The starting design is a nanobody that sits against a SnoaL-like domain-containing protein. Every structure and every change in binding here comes from prediction, not measurement.

Target: MTTPQEIFERYVWAGAMTRNAAALAEMFTVDGVFEAPLAPAGGAFPRRLEGREEIRREMAAYYERSAPDTGRTVNVDKSRYVLHTTADPGVFVAEIDTVLDGPAGVTTVSLVQVFRLRDGKIALLRDYFAPEDGG

Starting nanobody: EVQLVESGGGLVQAGGSLRLFCAASGFTIKSSLIAWLRQAPGKRREWVALIFKNDSTMYAKSVKDRFTISRDNAKNTVSLQMNSLKPEDTAIYFCAKIKMTPGGIIVSWGQGTQVTVSS

Predicted structure:
């Protein structure tokens, strides 16, 4: 049985740490849904992606246009998370503080992710990150 | 005491192959997230390949389909098979144990092994 910790670890590495759209998409069920409810309409990040193939394609495009050469890197030693189980064993919540080191100093990006699992894969992920400046 | 020792590096012609090994002591690789990273001269250290406790794997796009990470739990080792090597693969290669905790991500590094790919 795949645990919330195992799902979260793989998600963090497929997404934020390696930016591997194919690996990220494989974590979802075939009909899985990714949502970013706080993302601005028409913004750089898609608000809703339906299905594994759409997730793969759109996240690959997103990673290409938002290349990680902004001079900021994840400070893994200072970044924190907490996983909360819920009354629904198929749902868990991650509270995340991502610390970024960059030329302009240290930035912390705080977010909440709600994972709904089915058969050891993500059926729905709601990623509540705040839009960056201008969004 | 957690220790990781890399071996198998060397000089190889472009198009050739090398196999790197990472011997672990002081912990069991079966229960750990293990990664290979590399650092080319003048560049930042980059992730190359990861293997999870359940043997699922991830690869950087630049090495996918050419590199294979695998684990031998009986020998407590991880290996990186590198095929179709290119000059841009020249780097010091590091094996790392990664532990994700609520207090942060703890990374234990080996000393690295040099891989040089000549044209």
């Amino acid at each position: 049985m795949t645990t919330p910790q195992e799902i979260f670890e793989r998600y963090v590495w497929a997404g934020a740490m390696t930016r591997n759209a194919a690996a990220l998409a494989e974590m979802f069920t075939v009909d899985g849904v990714f949502e970013a409810p706080l993302a601005p309409a028409g913004g750089a990040f898609p608000r809703r992606l339906e299905g594994r193939e759409e997730i793969r394609r759109e996240m690959a495009a997103y990673y290409e246009r938002s290349a990680p050469d902004t001079g900021r890197t994840v400070n893994v030693d200072k970044s924190r998370y907490v996983l909360h189980t819920t009354a629904d064993p198929g749902v868990f919540v991650a509270e995340i503080d991502t610390v970024l080191d960059g030329p302009a100093g240290v930035t912390t990006v705080s977010l909440v992710q709600v994972f709904r699992l089915r058969d050891g894969k993500i059926a729905l992920l709601r990623d509540y990150f705040a839009p960056e400046d201008g969004g | 005491e957690v220790q990781l020792v890399e071996s198998g590096g060397g000089l190889v012609q472009a198009g050739g192959s090398l196999r790197l090994f990472c011997a672990a002591s002081g912990f069991t690789i079966k229960s750990s997230l293990i990664a290979w990273l590399r650092q080319a001269p003048g560049k930042r250290r980059e992730w190359v390949a990861l293997i999870f406790k359940n043997d699922s794997t991830m690869y950087a796009k630049s090495v996918k389909d050419r590199f294979t990470i695998s684990r031998d739990n009986a020998k407590n080792t991880v290996s990186l098979q590198m095929n179709s090597l290119k000059p841009e693969d020249t780097a010091i290669y590091f094996c790392a144990k990664i532990k994700m905790t609520p207090g942060g991500i703890i990374v234990s590094w080996g000393q690295g092994t040099q891989v040089t790919v000549s044209s």

Numbering runs sequentially along each chain, not by an antibody scheme. The binder's Leu33 (CDR1), Leu50 and Met58 (CDR2) and Ile98 (CDR3) gather around Trp13 on a target helix. Its Phe52, Asn54 and Ser56 meet the target's nearby Arg10, while CDR3 makes backbone hydrogen bonds with target Val76, Arg80 and Tyr81.

What happens with L50Y/T101S? The variant is a far poorer predicted binder, with no reliable pose. In CDR2, Leu50 rests on target Trp13, whereas Thr101 in CDR3 only grazes target Tyr81. A bulkier tyrosine may crowd the tryptophan, though the edits cannot be judged separately.

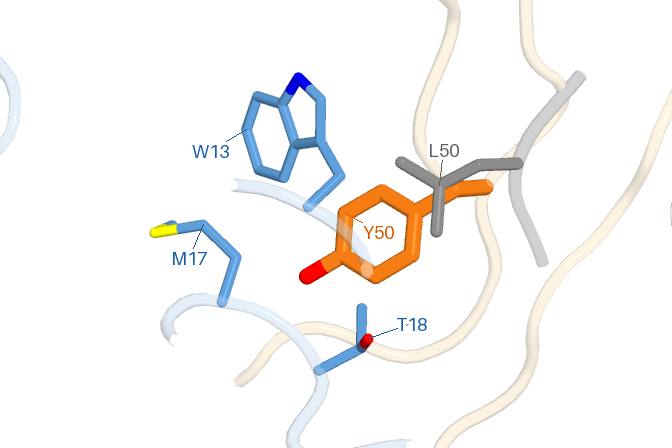
L50Y beside target Trp13, Met17 and Thr18, with the old side chain gray, the new one orange and target residues blue. Each close-up shows one of several predicted models, with close polar atoms joined by dashes; the discussion ignores those that don't recur across predictions.

How does N54D fare? It is about level by the score and is not kept. This CDR2 residue trades a hydrogen bond with target Arg10 for a salt bridge, but binder Gly103 loses its backbone bond to target Arg80, which may cancel any gain.

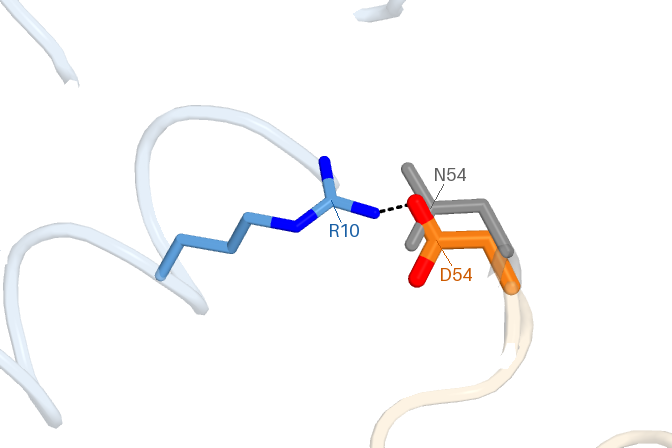
N54D with target Arg10.

What comes of K53E/T101L/I106K/V107T? This variant is expected to be a stronger binder and becomes the best design so far. In CDR3, Val107 has no stable contact, but Thr107 hydrogen-bonds to target Asp77 through both backbone and side chain, its hydroxyl suiting the carboxylate. Binder Leu101 gains a backbone bond to target Tyr81, and binder Lys106 just reaches Asp77. These gains plausibly outweigh two costs in CDR2: Glu53 lies near the like charge of target Glu9, and Asn54 loses its bond to target Arg10.

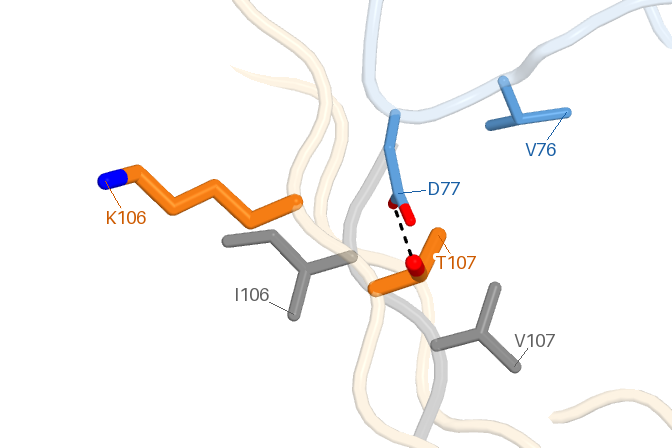
V107T and I106K with target Val76 and Asp77.

Where does S56I/M100V/P102R/T107N lead? It is far inferior by the score and cannot be placed with confidence. Isoleucine cannot replace binder Ser56's hydrogen bond to target Arg10, and valine lacks the reach of binder Met100, which lies against target Phe8, Glu9 and Tyr81. Either could matter, as could the other CDR3 edits.

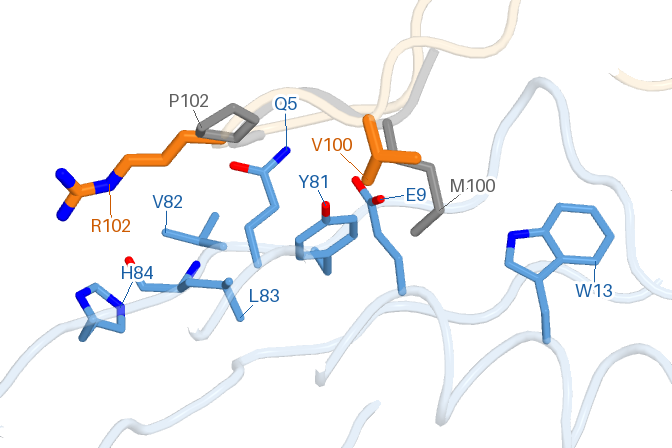
M100V and P102R with target residues including Gln5, Glu9 and Tyr81.

What does M100H/I105F do? It gives a better predicted binder, and both CDR3 edits are carried forward. His100 exchanges methionine's packing and backbone bonds for a hydrogen bond to target Glu9. Where Ile105 touches only target Val76, the broader Phe105 also covers Glu9 and Trp13. Elsewhere, binder Asn54 regains target Arg10, binder Lys106 forms a salt bridge with target Asp77, and binder Glu53 no longer sits close to Glu9. Neither edit can take sole credit.

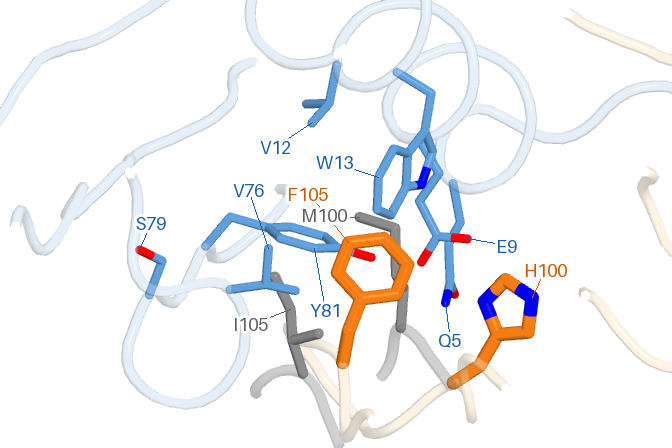
I105F and M100H with target residues including Glu9, Trp13 and Val76.

What about M58R? The variant is expected to be a much weaker binder, and no dependable pose emerges. Met58 in CDR2 nestles against target Trp13 and Ala14, a nonpolar patch that probably cannot compensate for burying arginine's charge.

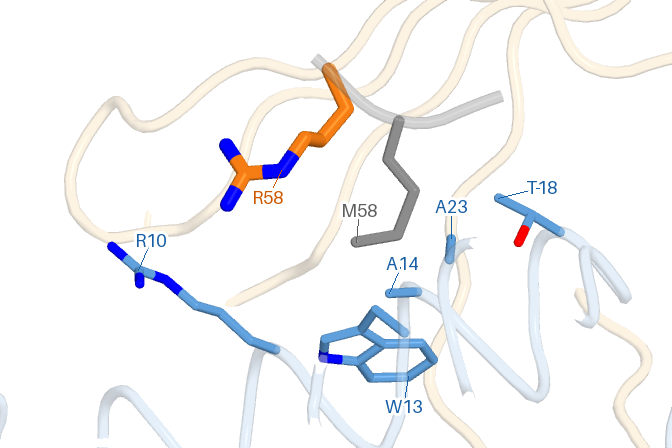
M58R with target residues including Arg10, Trp13 and Ala14.

How does N54D fare on the best design so far? It is superior by the score and is kept. The hydrogen bond to target Arg10 again becomes a salt bridge, now with no loss elsewhere. The value of pairing these charges seems to depend on the rest of the interface.

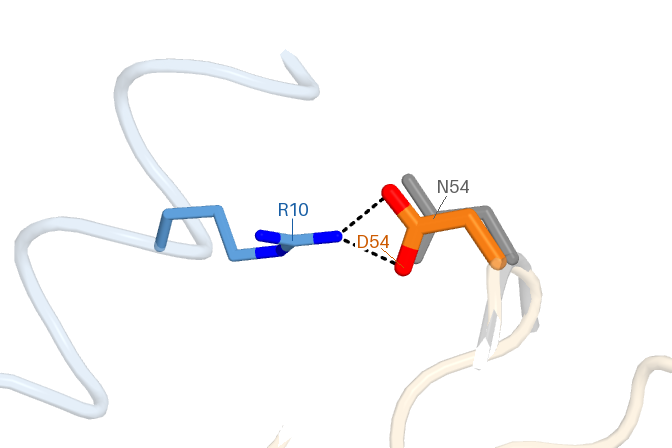
N54D beside target Arg10.

What follows from L33N/L50Q/G103A/K106Y? The result is a far poorer predicted binder whose placement is uncertain. Polar amides replace two binder leucines near target Trp13, plausibly weakening its nonpolar cover. In CDR3, alanine might also disturb Gly103's backbone pairing with target Tyr81, and tyrosine removes a positive charge near target Asp77.

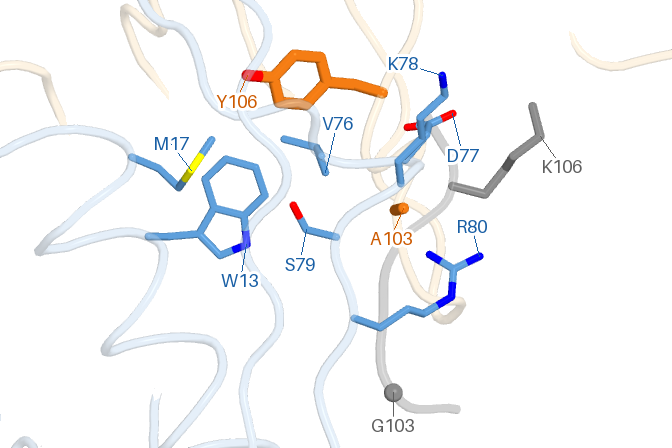
G103A and K106Y laid onto the earlier design's pose, with target residues including Val76, Asp77 and Arg80.

And S31D/I98V/H100S/G103N? Predicted binding is about unchanged, so the best design so far stands. Position 31 in CDR1 has no lasting contact either way. In CDR3, Val98 still meets target Trp13, Ser100 bonds to target Glu9 and also Gln5, and Asn103 preserves the backbone pairing with target Tyr81. Each replacement appears to do its predecessor's job.

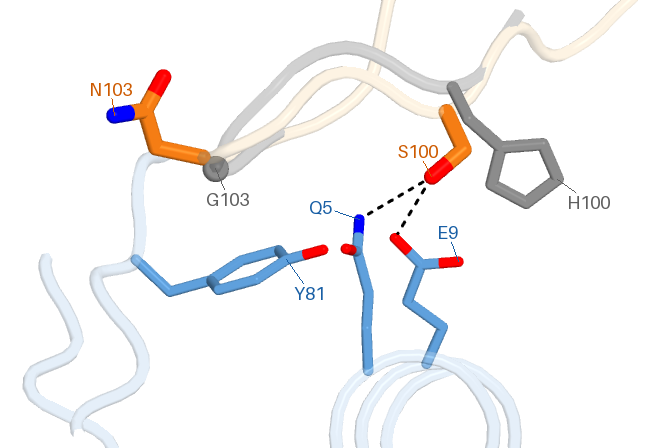
G103N and H100S with target Gln5, Glu9 and Tyr81.

What is the effect of I98Q? The variant is far inferior by the score. Ile98 in CDR3 presses on target Trp13, but glutamine only brushes that ring and Glu9. The pose shifts, and binder Met58 also leaves Trp13, although other binder residues move against it. This suggests that position 98 needs a nonpolar side chain.

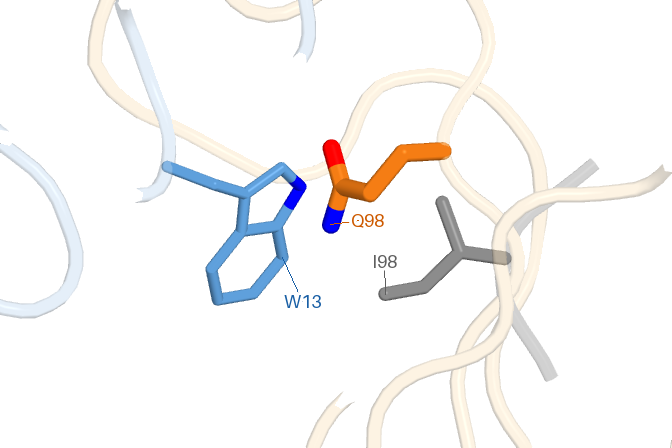
I98Q with target Trp13.

How does S56D compare? It is about equal by the score and is not adopted. A salt bridge replaces this CDR2 serine's hydrogen bond to target Arg10. With binder Asp54 already paired to that arginine, a second carboxylate may add little.

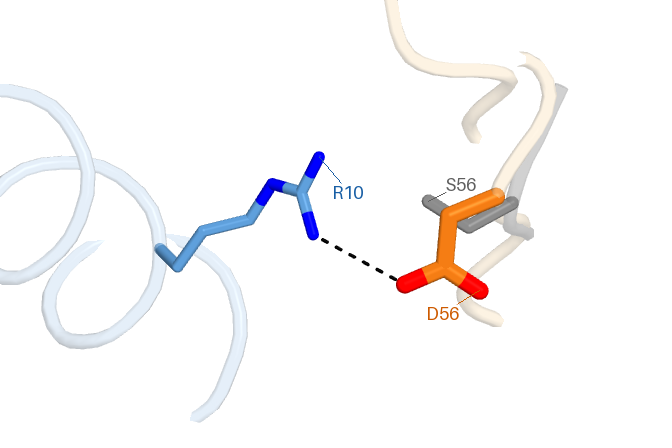
S56D with target Arg10.

What does D54Q/H100N bring? This variant is expected to be a far weaker binder. Binder Gln54 gives up the salt bridge to target Arg10 and merely skims Glu6, while binder Asn100 loses the hydrogen bond to target Glu9. Binder Phe105 also slips off target Trp13. Being polar is apparently not enough without suitable charge and geometry, though each edit's share is unknown.

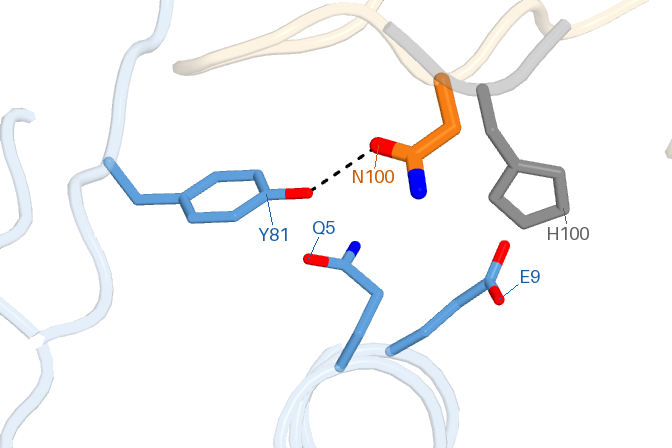
H100N with target Gln5, Glu9 and Tyr81.

How does L50Y/G103M/F105W/T107V turn out? It is a much poorer predicted binder. Packing remains extensive, with binder Tyr50 and Trp105 both on target Trp13. However, binder Met103 leans on target Val82 instead of pairing with the Tyr81 backbone, and binder Val107 lacks the hydroxyl that bonds to target Asp77. Added bulk may be a poor trade for those hydrogen bonds.

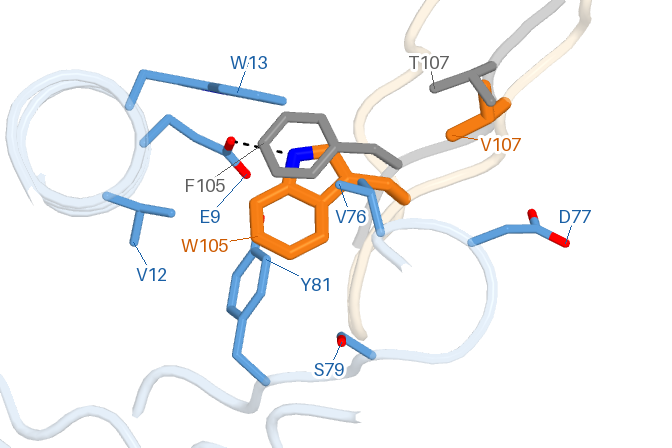
F105W and T107V with target residues including Trp13, Val76 and Asp77.

What happens with F52E/H100K/L101Y/T107Y? The variant is far inferior by the score and has no trustworthy pose. A charge replaces binder Phe52, whose ring lies on target Arg10 and Trp13, and the CDR3 partners of target Glu9 and Asp77 both change. Any of these could be responsible.

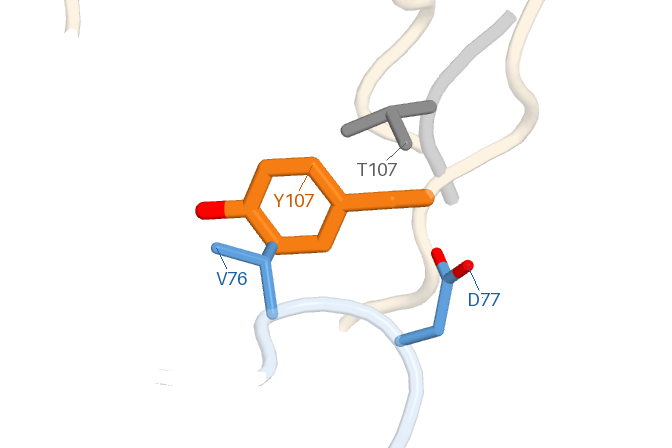
T107Y with target Val76 and Asp77.

What does I98V do? The variant is a comparable predicted binder and is not kept. Valine, like isoleucine, rests on target Trp13, so this CDR3 position seems to tolerate a smaller side chain that stays nonpolar.

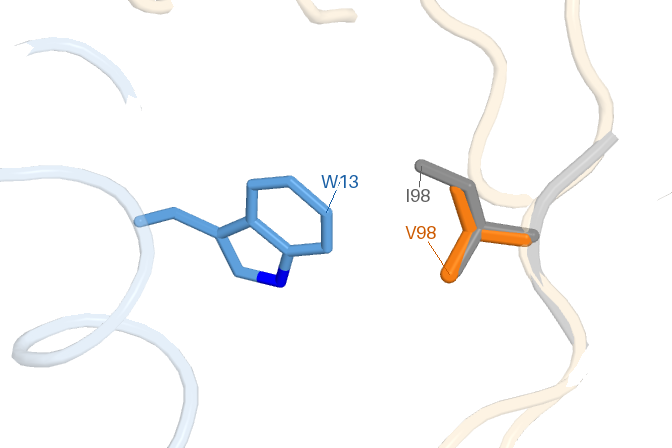
I98V with target Trp13.

The best design overall carries K53E/N54D/M100H/T101L/I105F/I106K/V107T. It is a far better predicted binder than the start, with a confidently modelled interface.

Final nanobody: EVQLVESGGGLVQAGGSLRLFCAASGFTIKSSLIAWLRQAPGKRREWVALIFEDDSTMYAKSVKDRFTISRDNAKNTVSLQMNSLKPEDTAIYFCAKIKHLPGGFKTSWGQGTQVTVSS

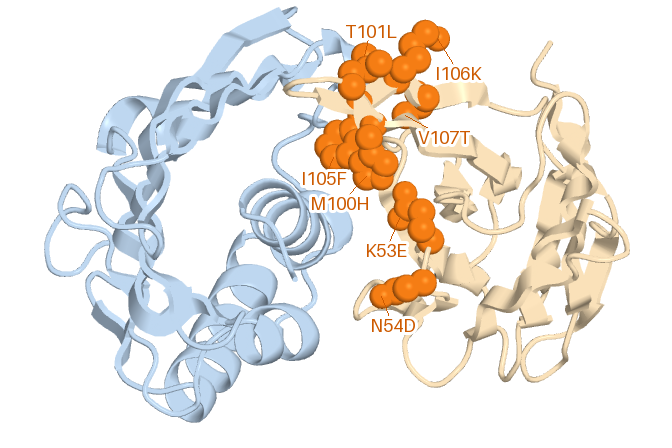
The final complex, with the target pale blue, the binder pale orange and side chains that differ from the start as orange spheres.

The predictions favor a binder that surrounds target Trp13 with nonpolar side chains: aromatic rings at 47, 52 and 105, leucine at 50, methionine at 58, and isoleucine or valine at 98. Around that core they favor well-matched polar partners: Asp54 and Ser56 for target Arg10, a donor such as histidine or serine at 100 for target Glu9, Thr107 for target Asp77, and a backbone at 103 that pairs with target Tyr81. They disfavor charged or polar replacements in the core, most clearly at 58 and 98, and, less certainly, extra bulk at 50 or edits that sacrifice the surrounding hydrogen bonds.